Biochemist: The target is a peptidyl-prolyl cis-trans isomerase from Chitinophagaceae, possibly just one domain of it: MNKKQLFLIAAVLSPFLFSSCRKASADACTYTESTLVAPASEVATLQAYVAATHPAAIQHPSGFFYEITTQGTGASPAICSNVLVKYTGYLLNGTKFDENQTGASFVLGQLIVGWQKGLPLLKKGGTMNLFIPPSLGYGANTVGVIPGNSNLIFVIQLIDVQ

The starting design is a 67-residue minibinder: GEPLRLMVSLPGREEVEIRSEDEFRAYLRRERARGEDFRHLLRHLRLVRPENREILIRIMEEYLAEQ

Backbone model:
């Protein structure tokens, strides 16, 4: 290979190497599906809210509620999947505590249990409302403006699954 | 406990997969050298399951105390 060819190859590789560092690898993922189920008292409180505000939402046996507004057509994530999402998070009183509309990537197993159990119900390209009781969210922990023992509402758009 | 495994995606940064506490410390050093003040990281970690989030916050606090 002459010096001209070697120089051109070196100049092209730099941007490609940075892009390669972004790609997640799940080959060594050891997360397992949670068997956690919310207490009946938490489910009853959340059910009353959901029945009044989102009567089409479905109660999951684990005690969260969900409503798929657009199913999507691609793959569904599993516990070791990388997911790219857009989302907004609310308390039951309407307070927005979080939002990402540019895209955030996570390994599903790294997230709160309500997301781990809810996102597999959705396909890539889909959108859902997810209603999470405290035990499947942050439990008794206070997280910034989120009080301990809060019910959580998320509007989630699943952009990509890997 | 399960091994630490997370994806970090900050605005304007490449996605990074972190597989251990030591990798997280290395990530913090790299981002600090680039001028990161960790506000975006704290927002990103909000959805992380509580037990792992507590560990990550402790590591961040220890790192900042050393600065």
């Amino acid at each position: 290979m002459n010096k001209k060819q070697l120089f051109l190859i070196a100049a092209v590789l730099s941007p490609f190497l940075f892009s390669s560092c972004r790609k997640a690898s799940a080959d060594a993922c050891t997360y397992t599906e949670s068997t956690l189920v919310a207490p009946a008292s938490e489910v009853a409180t959340l059910q009353a809210y959901v029945a009044a505000t989102h009567p089409a939402a479905i109660q999951h046996p684990s005690g969260f509620f969900y409503e798929i507004t657009t199913q999507g057509t691609g793959a569904s994530p599993a516990i070791c999947s990388n997911v790219l999402v857009k989302y907004t998070g609310y308390l039951l009183n309407g307070t927005k505590f979080d939002e990402n509309q540019t895209g955030a990537s996570f390994v599903l197993g790294q997230l709160i249990v309500g997301w781990q159990k809810g996102l597999p119900l959705l396909k890539k390209g889909g959108t859902m409302n997810l209603f999470i009781p405290p035990s499947l969210g942050y439990g008794a922990n206070t997280v910034g403006v989120i009080p301990g023992n809060s019910n959580l509402i998320f509007v989630i758009q699943l952009i990509d699954v890997q | 406990g399960e091994p630490l495994r997370l994806m970090v995606s900050l605005p304007g940064r490449e996605e990074v997969e972190i597989r251990s506490e030591d990798e997280f410390r290395a990530y913090l050093r790299r981002e600090r050298a680039r001028g990161e003040d960790f506000r975006h990281l704290l927002r990103h970690l909000r959805l992380v399951r509580p037990e792992n989030r507590e560990i990550l916050i402790r590591i961040m606090e220890e790192y900042l105390a050393e600065q």

How does it sit?

Structural biologist: Every structure and outcome here is computed, not measured. The binder's second helix sets L47 among target Y87, F106, W115 and F154, with a backbone hydrogen bond to I112. Beside it, binder R46 forms a salt bridge with target D98, and binder R49 bonds to target G109 and Q110. Binder M7, S9 and E15 gather around target S105, while binder E2 and R5 rest on target Y31.

Biochemist: The first step is H44->Y. Is the variant predicted to hold the target as well as its parent, the best design so far?

Structural biologist: No, far less well. Binder H44, in the second helix, packs against target F106. Tyrosine keeps that and adds hydrogen bonds to target S105 and Q110. However, binder M7 shifts from target S105 and F106 to V107, and binder R5 stops packing on target Y31. The larger ring may displace its neighbours, costing more than it gains.

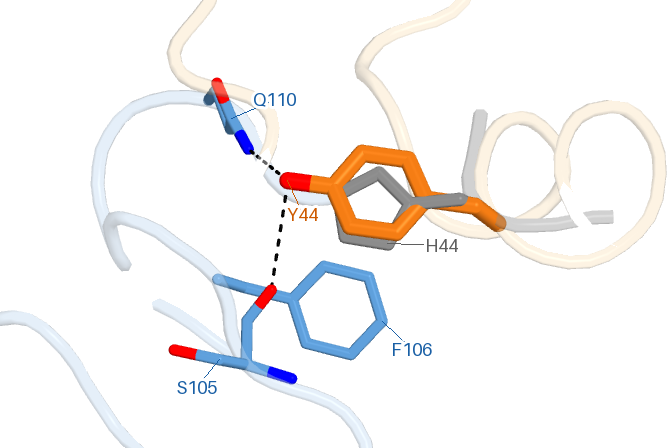
H44->Y near target S105, F106 and Q110, with the old side chain gray, the new one orange and target residues blue. The close-ups each come from a single predicted structure, whose polar contacts are dashed; the discussion ignores those that don't recur across predictions.

Biochemist: Is predicted binding better after R49->T, or not?

Structural biologist: It's much worse. In the loop after the second helix, binder R49 bonds to the backbones of target G109 and Q110 and lies against Q110. The variant has no reliable placement. Threonine is probably too short to replace arginine's reach to G109.

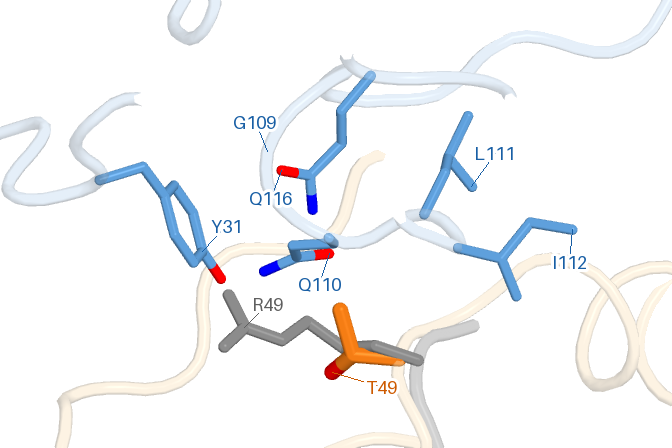
R49->T with target G109, Q110, L111 and I112.

Biochemist: Is V48->T modelled as a worse binder than the parent?

Structural biologist: Yes, far worse. Binder V48, in the same loop, only grazes target Q110, L111 and I112, yet the variant cannot be placed with confidence. Threonine has nearly valine's shape, so I suspect its hydroxyl is unwelcome in a spot that needs to be nonpolar.

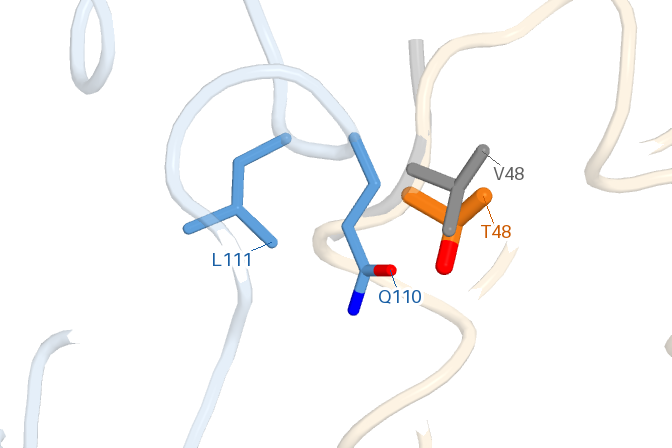
V48->T beside target Q110 and L111.

Biochemist: Rank R19->L against the parent. Which is expected to bind more strongly?

Structural biologist: The parent, by a wide margin. Binder R19 is a loop residue that merely brushes target S25, and leucine leaves the binding arrangement uncertain. So faint a contact doesn't explain the loss.

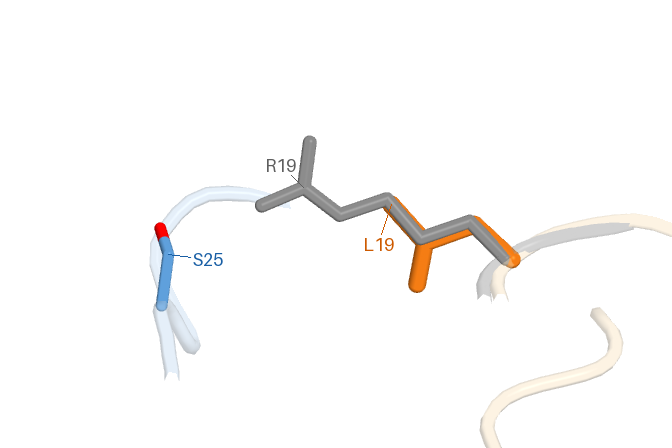
R19->L near target S25, with the variant laid onto the earlier design's pose.

Biochemist: Tell me plainly whether R46->E helps or harms predicted binding.

Structural biologist: It harms it greatly. Besides pairing with target D98, binder R46 has hydrogen bonds involving target F97 and Y138. No dependable complex emerges with glutamate, which would put a negative charge near that aspartate and presumably turn attraction into repulsion.

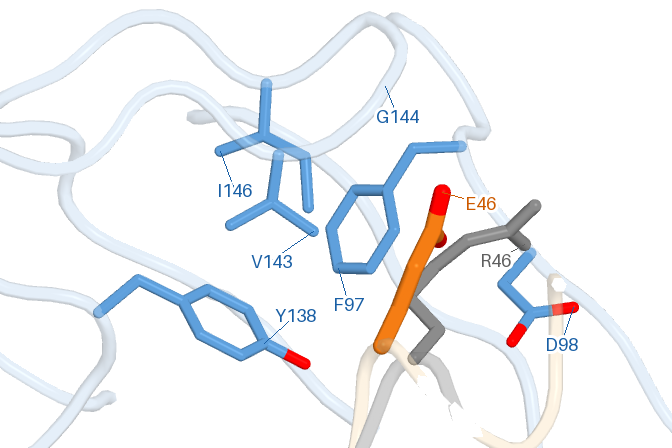
R46->E among target F97, D98, Y138 and I146.

Biochemist: For modelled binding, is P50->G an upgrade or a downgrade?

Structural biologist: A steep downgrade. Binder P50 opens the third helix, lightly touching target I112, G137, Y138 and N141. With glycine, the binder's position becomes unclear. Trading the most constrained residue for the most flexible may loosen the neighbouring loop that grips the target.

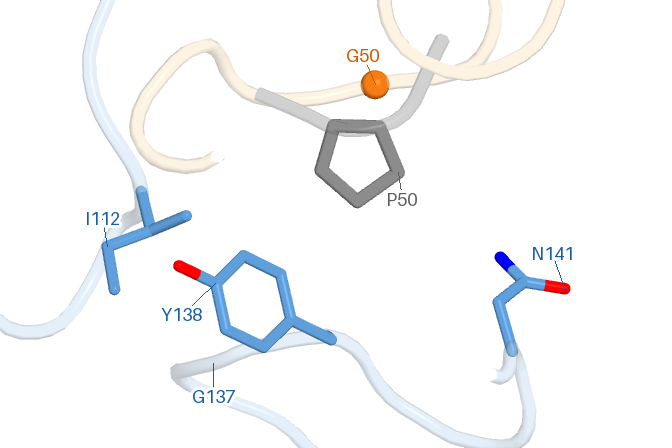
P50->G near target I112, G137, Y138 and N141.

Biochemist: Is the E14->L variant expected to hold on as well as before?

Structural biologist: No, it falls far short. Binder E14 sits in a loop and has no lasting contact with the target, yet the variant lacks a trustworthy fit. The contacts offer no reason.

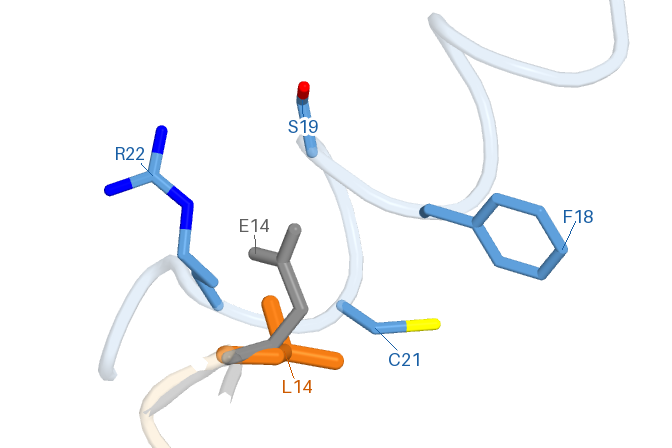
E14->L near target F18, S19, C21 and R22, with the variant laid onto the earlier design's pose.

Biochemist: And with E14->N, is computed binding any better than the parent's?

Structural biologist: No, much worse, again without a reliable placement. Asparagine is polar, so leucine's greasiness can't account for both results. Both swaps remove a negative charge, which may matter, though no contact shows how.

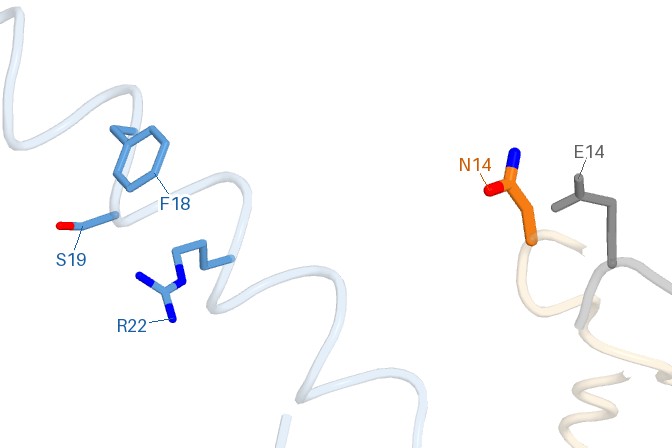
E14->N near target F18, S19 and R22.

Biochemist: Is R46->H predicted to be worse at binding than the parent?

Structural biologist: Yes, far worse, with no convincing complex. Histidine is shorter than arginine and mostly neutral, so it probably can't sustain the salt bridge to target D98. Simply avoiding a negative charge seems insufficient.

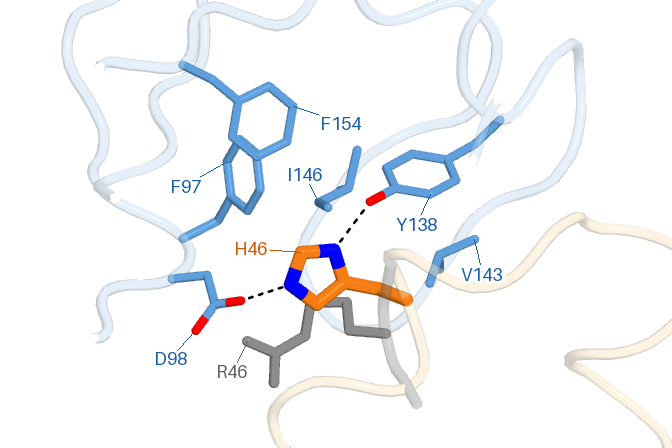
R46->H among target F97, D98, Y138 and F154.

Biochemist: Between R46->W and the parent, which has the stronger predicted binding?

Structural biologist: The parent, by far. The variant's fit is unresolved. Tryptophan offers bulk and a hydrogen-bond donor but no charge for target D98. Together, the swaps at this position suggest a need for a long, positive side chain.

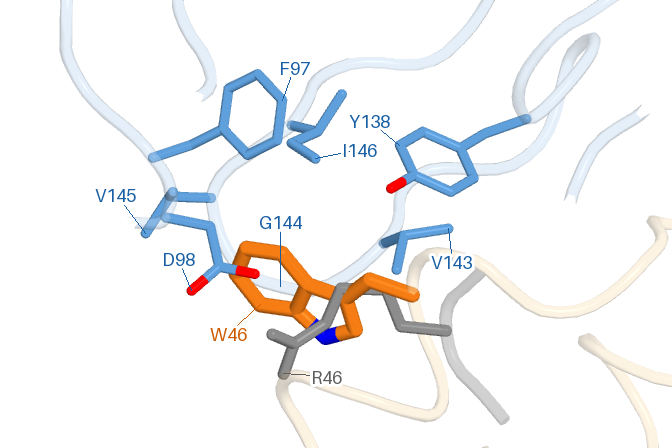
R46->W among target F97, D98, Y138 and V143.

Biochemist: Does M7->L help or harm binding in the predictions?

Structural biologist: It helps, and becomes the parent. On the binder's first strand, M7 packs against target S105 and F106, and its backbone bonds to Q110. Leucine keeps all of this and also meets target N82. Its branched, less flexible side chain may fill the spot more snugly.

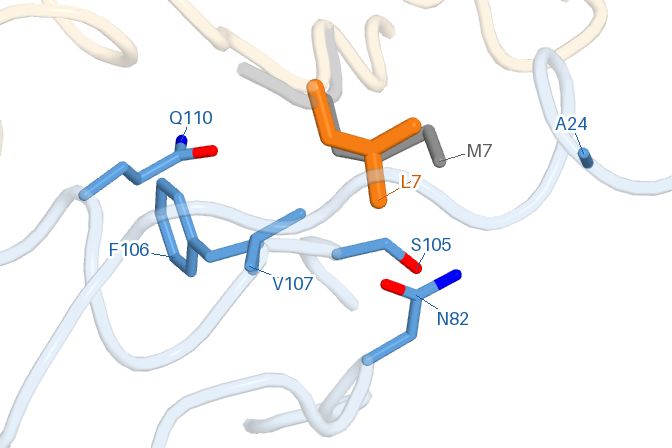
M7->L with target N82, S105, F106 and Q110.

Biochemist: Is E54->P an upgrade or a downgrade for expected binding?

Structural biologist: A large downgrade. Binder E54, in the third helix, only skims target N141, and the variant finds no dependable placement. Proline lacks the backbone hydrogen that helices bond through, so it may distort this one.

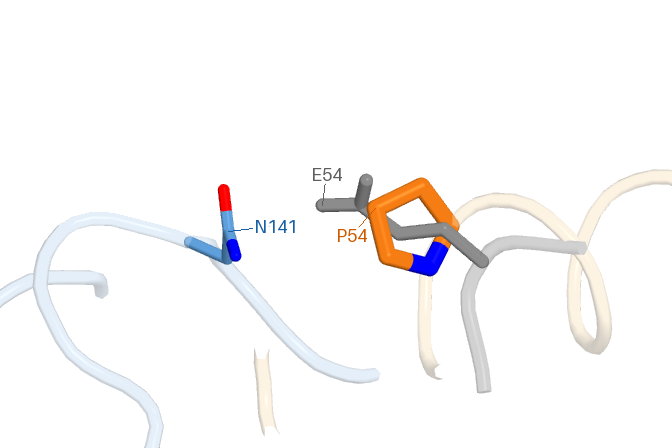
E54->P near target N141.

Biochemist: With N52->I, is the binder still predicted to hold on as well?

Structural biologist: Yes, and even better, so it joins M7->L in the parent. Binder N52, early in the third helix, grazes target Y31, and isoleucine brushes both Y31 and Q110. A nonpolar side chain may suit the tyrosine ring, though such light contacts explain little.

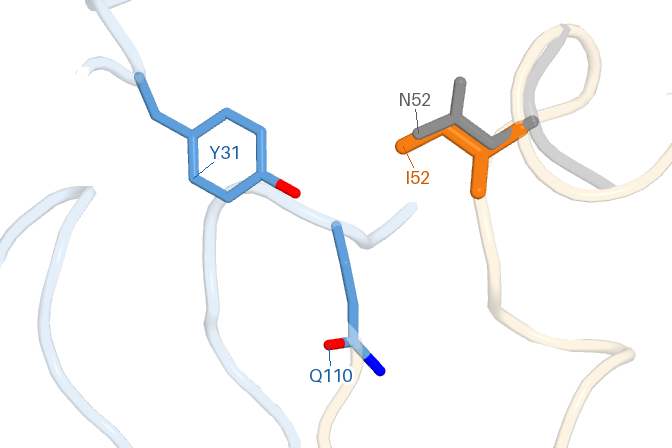
N52->I beside target Y31 and Q110.

Biochemist: On this new parent, is predicted binding better after E54->P, or not?

Structural biologist: It's worse, though less drastically than before. Neither glutamate nor proline keeps a steady target contact here, but binder P50 loses the packing it now has against target Y138. That fits an indirect effect through a disturbed helix.

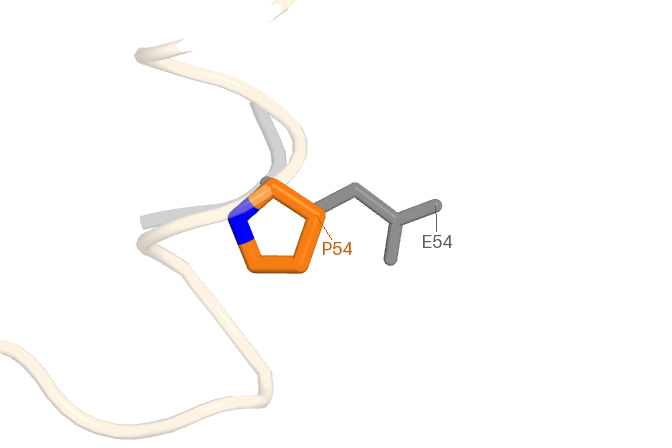
E54->P, with no target residue close enough to be drawn.

Biochemist: Is P3->K computed to bind worse than the parent?

Structural biologist: No, it binds better in the model, and is carried forward. Near the binder's N-terminus, P3 packs against target T30. With lysine, that becomes a hydrogen bond from the binder's backbone, and binder E2 gains bonds to the side chain and backbone of target T32. Removing proline may let this loop align better, though the lysine side chain could contribute too.

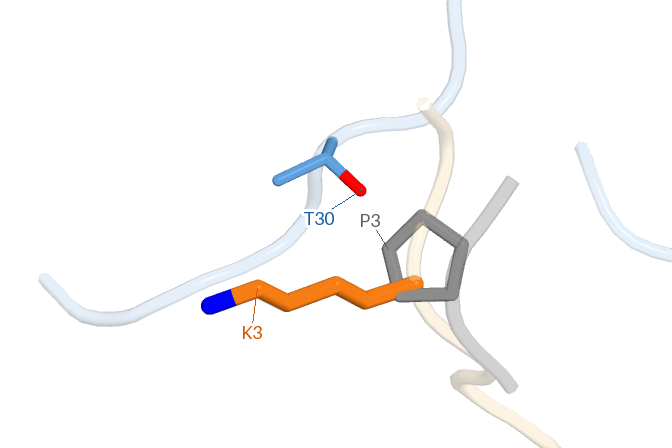
P3->K beside target T30.

Biochemist: Rank R49->V against the parent for predicted binding.

Structural biologist: The parent is far stronger. Binder R49 holds target G109 and Q110, whereas valine yields no credible fit. Like threonine, it is short and branched near the backbone, so polar or not, that shape seems a poor substitute for arginine.

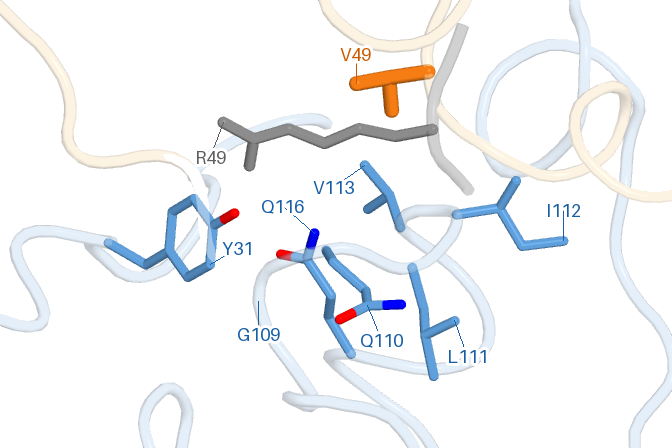
R49->V near target G109, Q110 and L111, with the variant laid onto the earlier design's pose.

Biochemist: Plainly, does K3->I help or harm modelled binding?

Structural biologist: It harms it, so lysine stays. Binder residue 3 loses its backbone bond to target T30, and binder E2 lets go of target Y31 and T32. Binder R5 gains bonds to target C80 and N82, apparently without compensating. Isoleucine has a backbone hydrogen too, so merely replacing proline seems not to be enough.

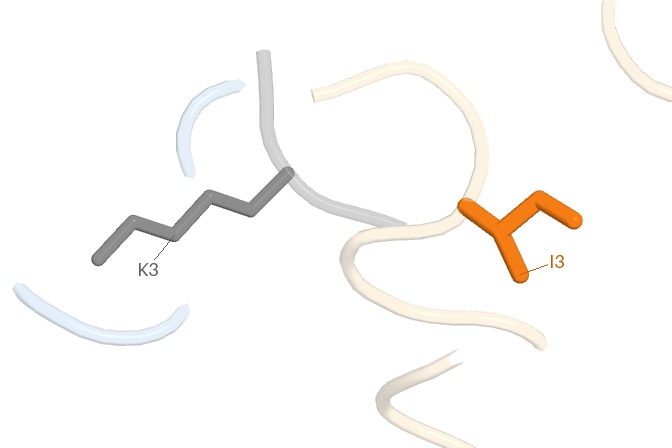
K3->I, with the old binder laid onto the new pose and no target residue close enough to be drawn.

Biochemist: Which design comes out best overall?

Structural biologist: The one with P3->K/M7->L/N52->I, predicted to bind far better than the start, with a confidently modelled interface: GEKLRLLVSLPGREEVEIRSEDEFRAYLRRERARGEDFRHLLRHLRLVRPEIREILIRIMEEYLAEQ

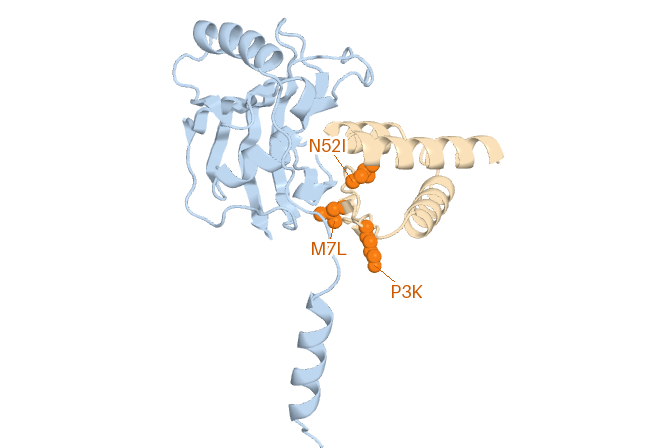
The whole final complex, with the target pale blue, the binder pale orange and side chains that differ from the start as orange spheres.

Biochemist: So what does this target want from a binder?

Structural biologist: The predictions favor a nonpolar anchor at binder 47, in the aromatic pocket of target Y87, F106, W115 and F154, although that leucine was never varied. Around it, they favor arginine at binder 46 for target D98, arginine at 49 for target G109 and Q110, and valine at 48 and proline at 50, probably to shape the loop. Histidine suits binder 44 better than the larger tyrosine.

Further out, they favor leucine at binder 7 against target N82, S105 and F106, with binder S9 and E15 bonding to S105. Isoleucine at binder 52 ends up against target Y31, and lysine at 3 lets the binder's tail bond to target T30 and T32.

They disfavor losing the positive charge at binder 46, short branched residues at 49, proline at 54 and isoleucine at 3. Light contact is no guarantee that a position is free, either, since the swaps at binder E14 and R19 sharply lower predicted binding for reasons the interface doesn't reveal.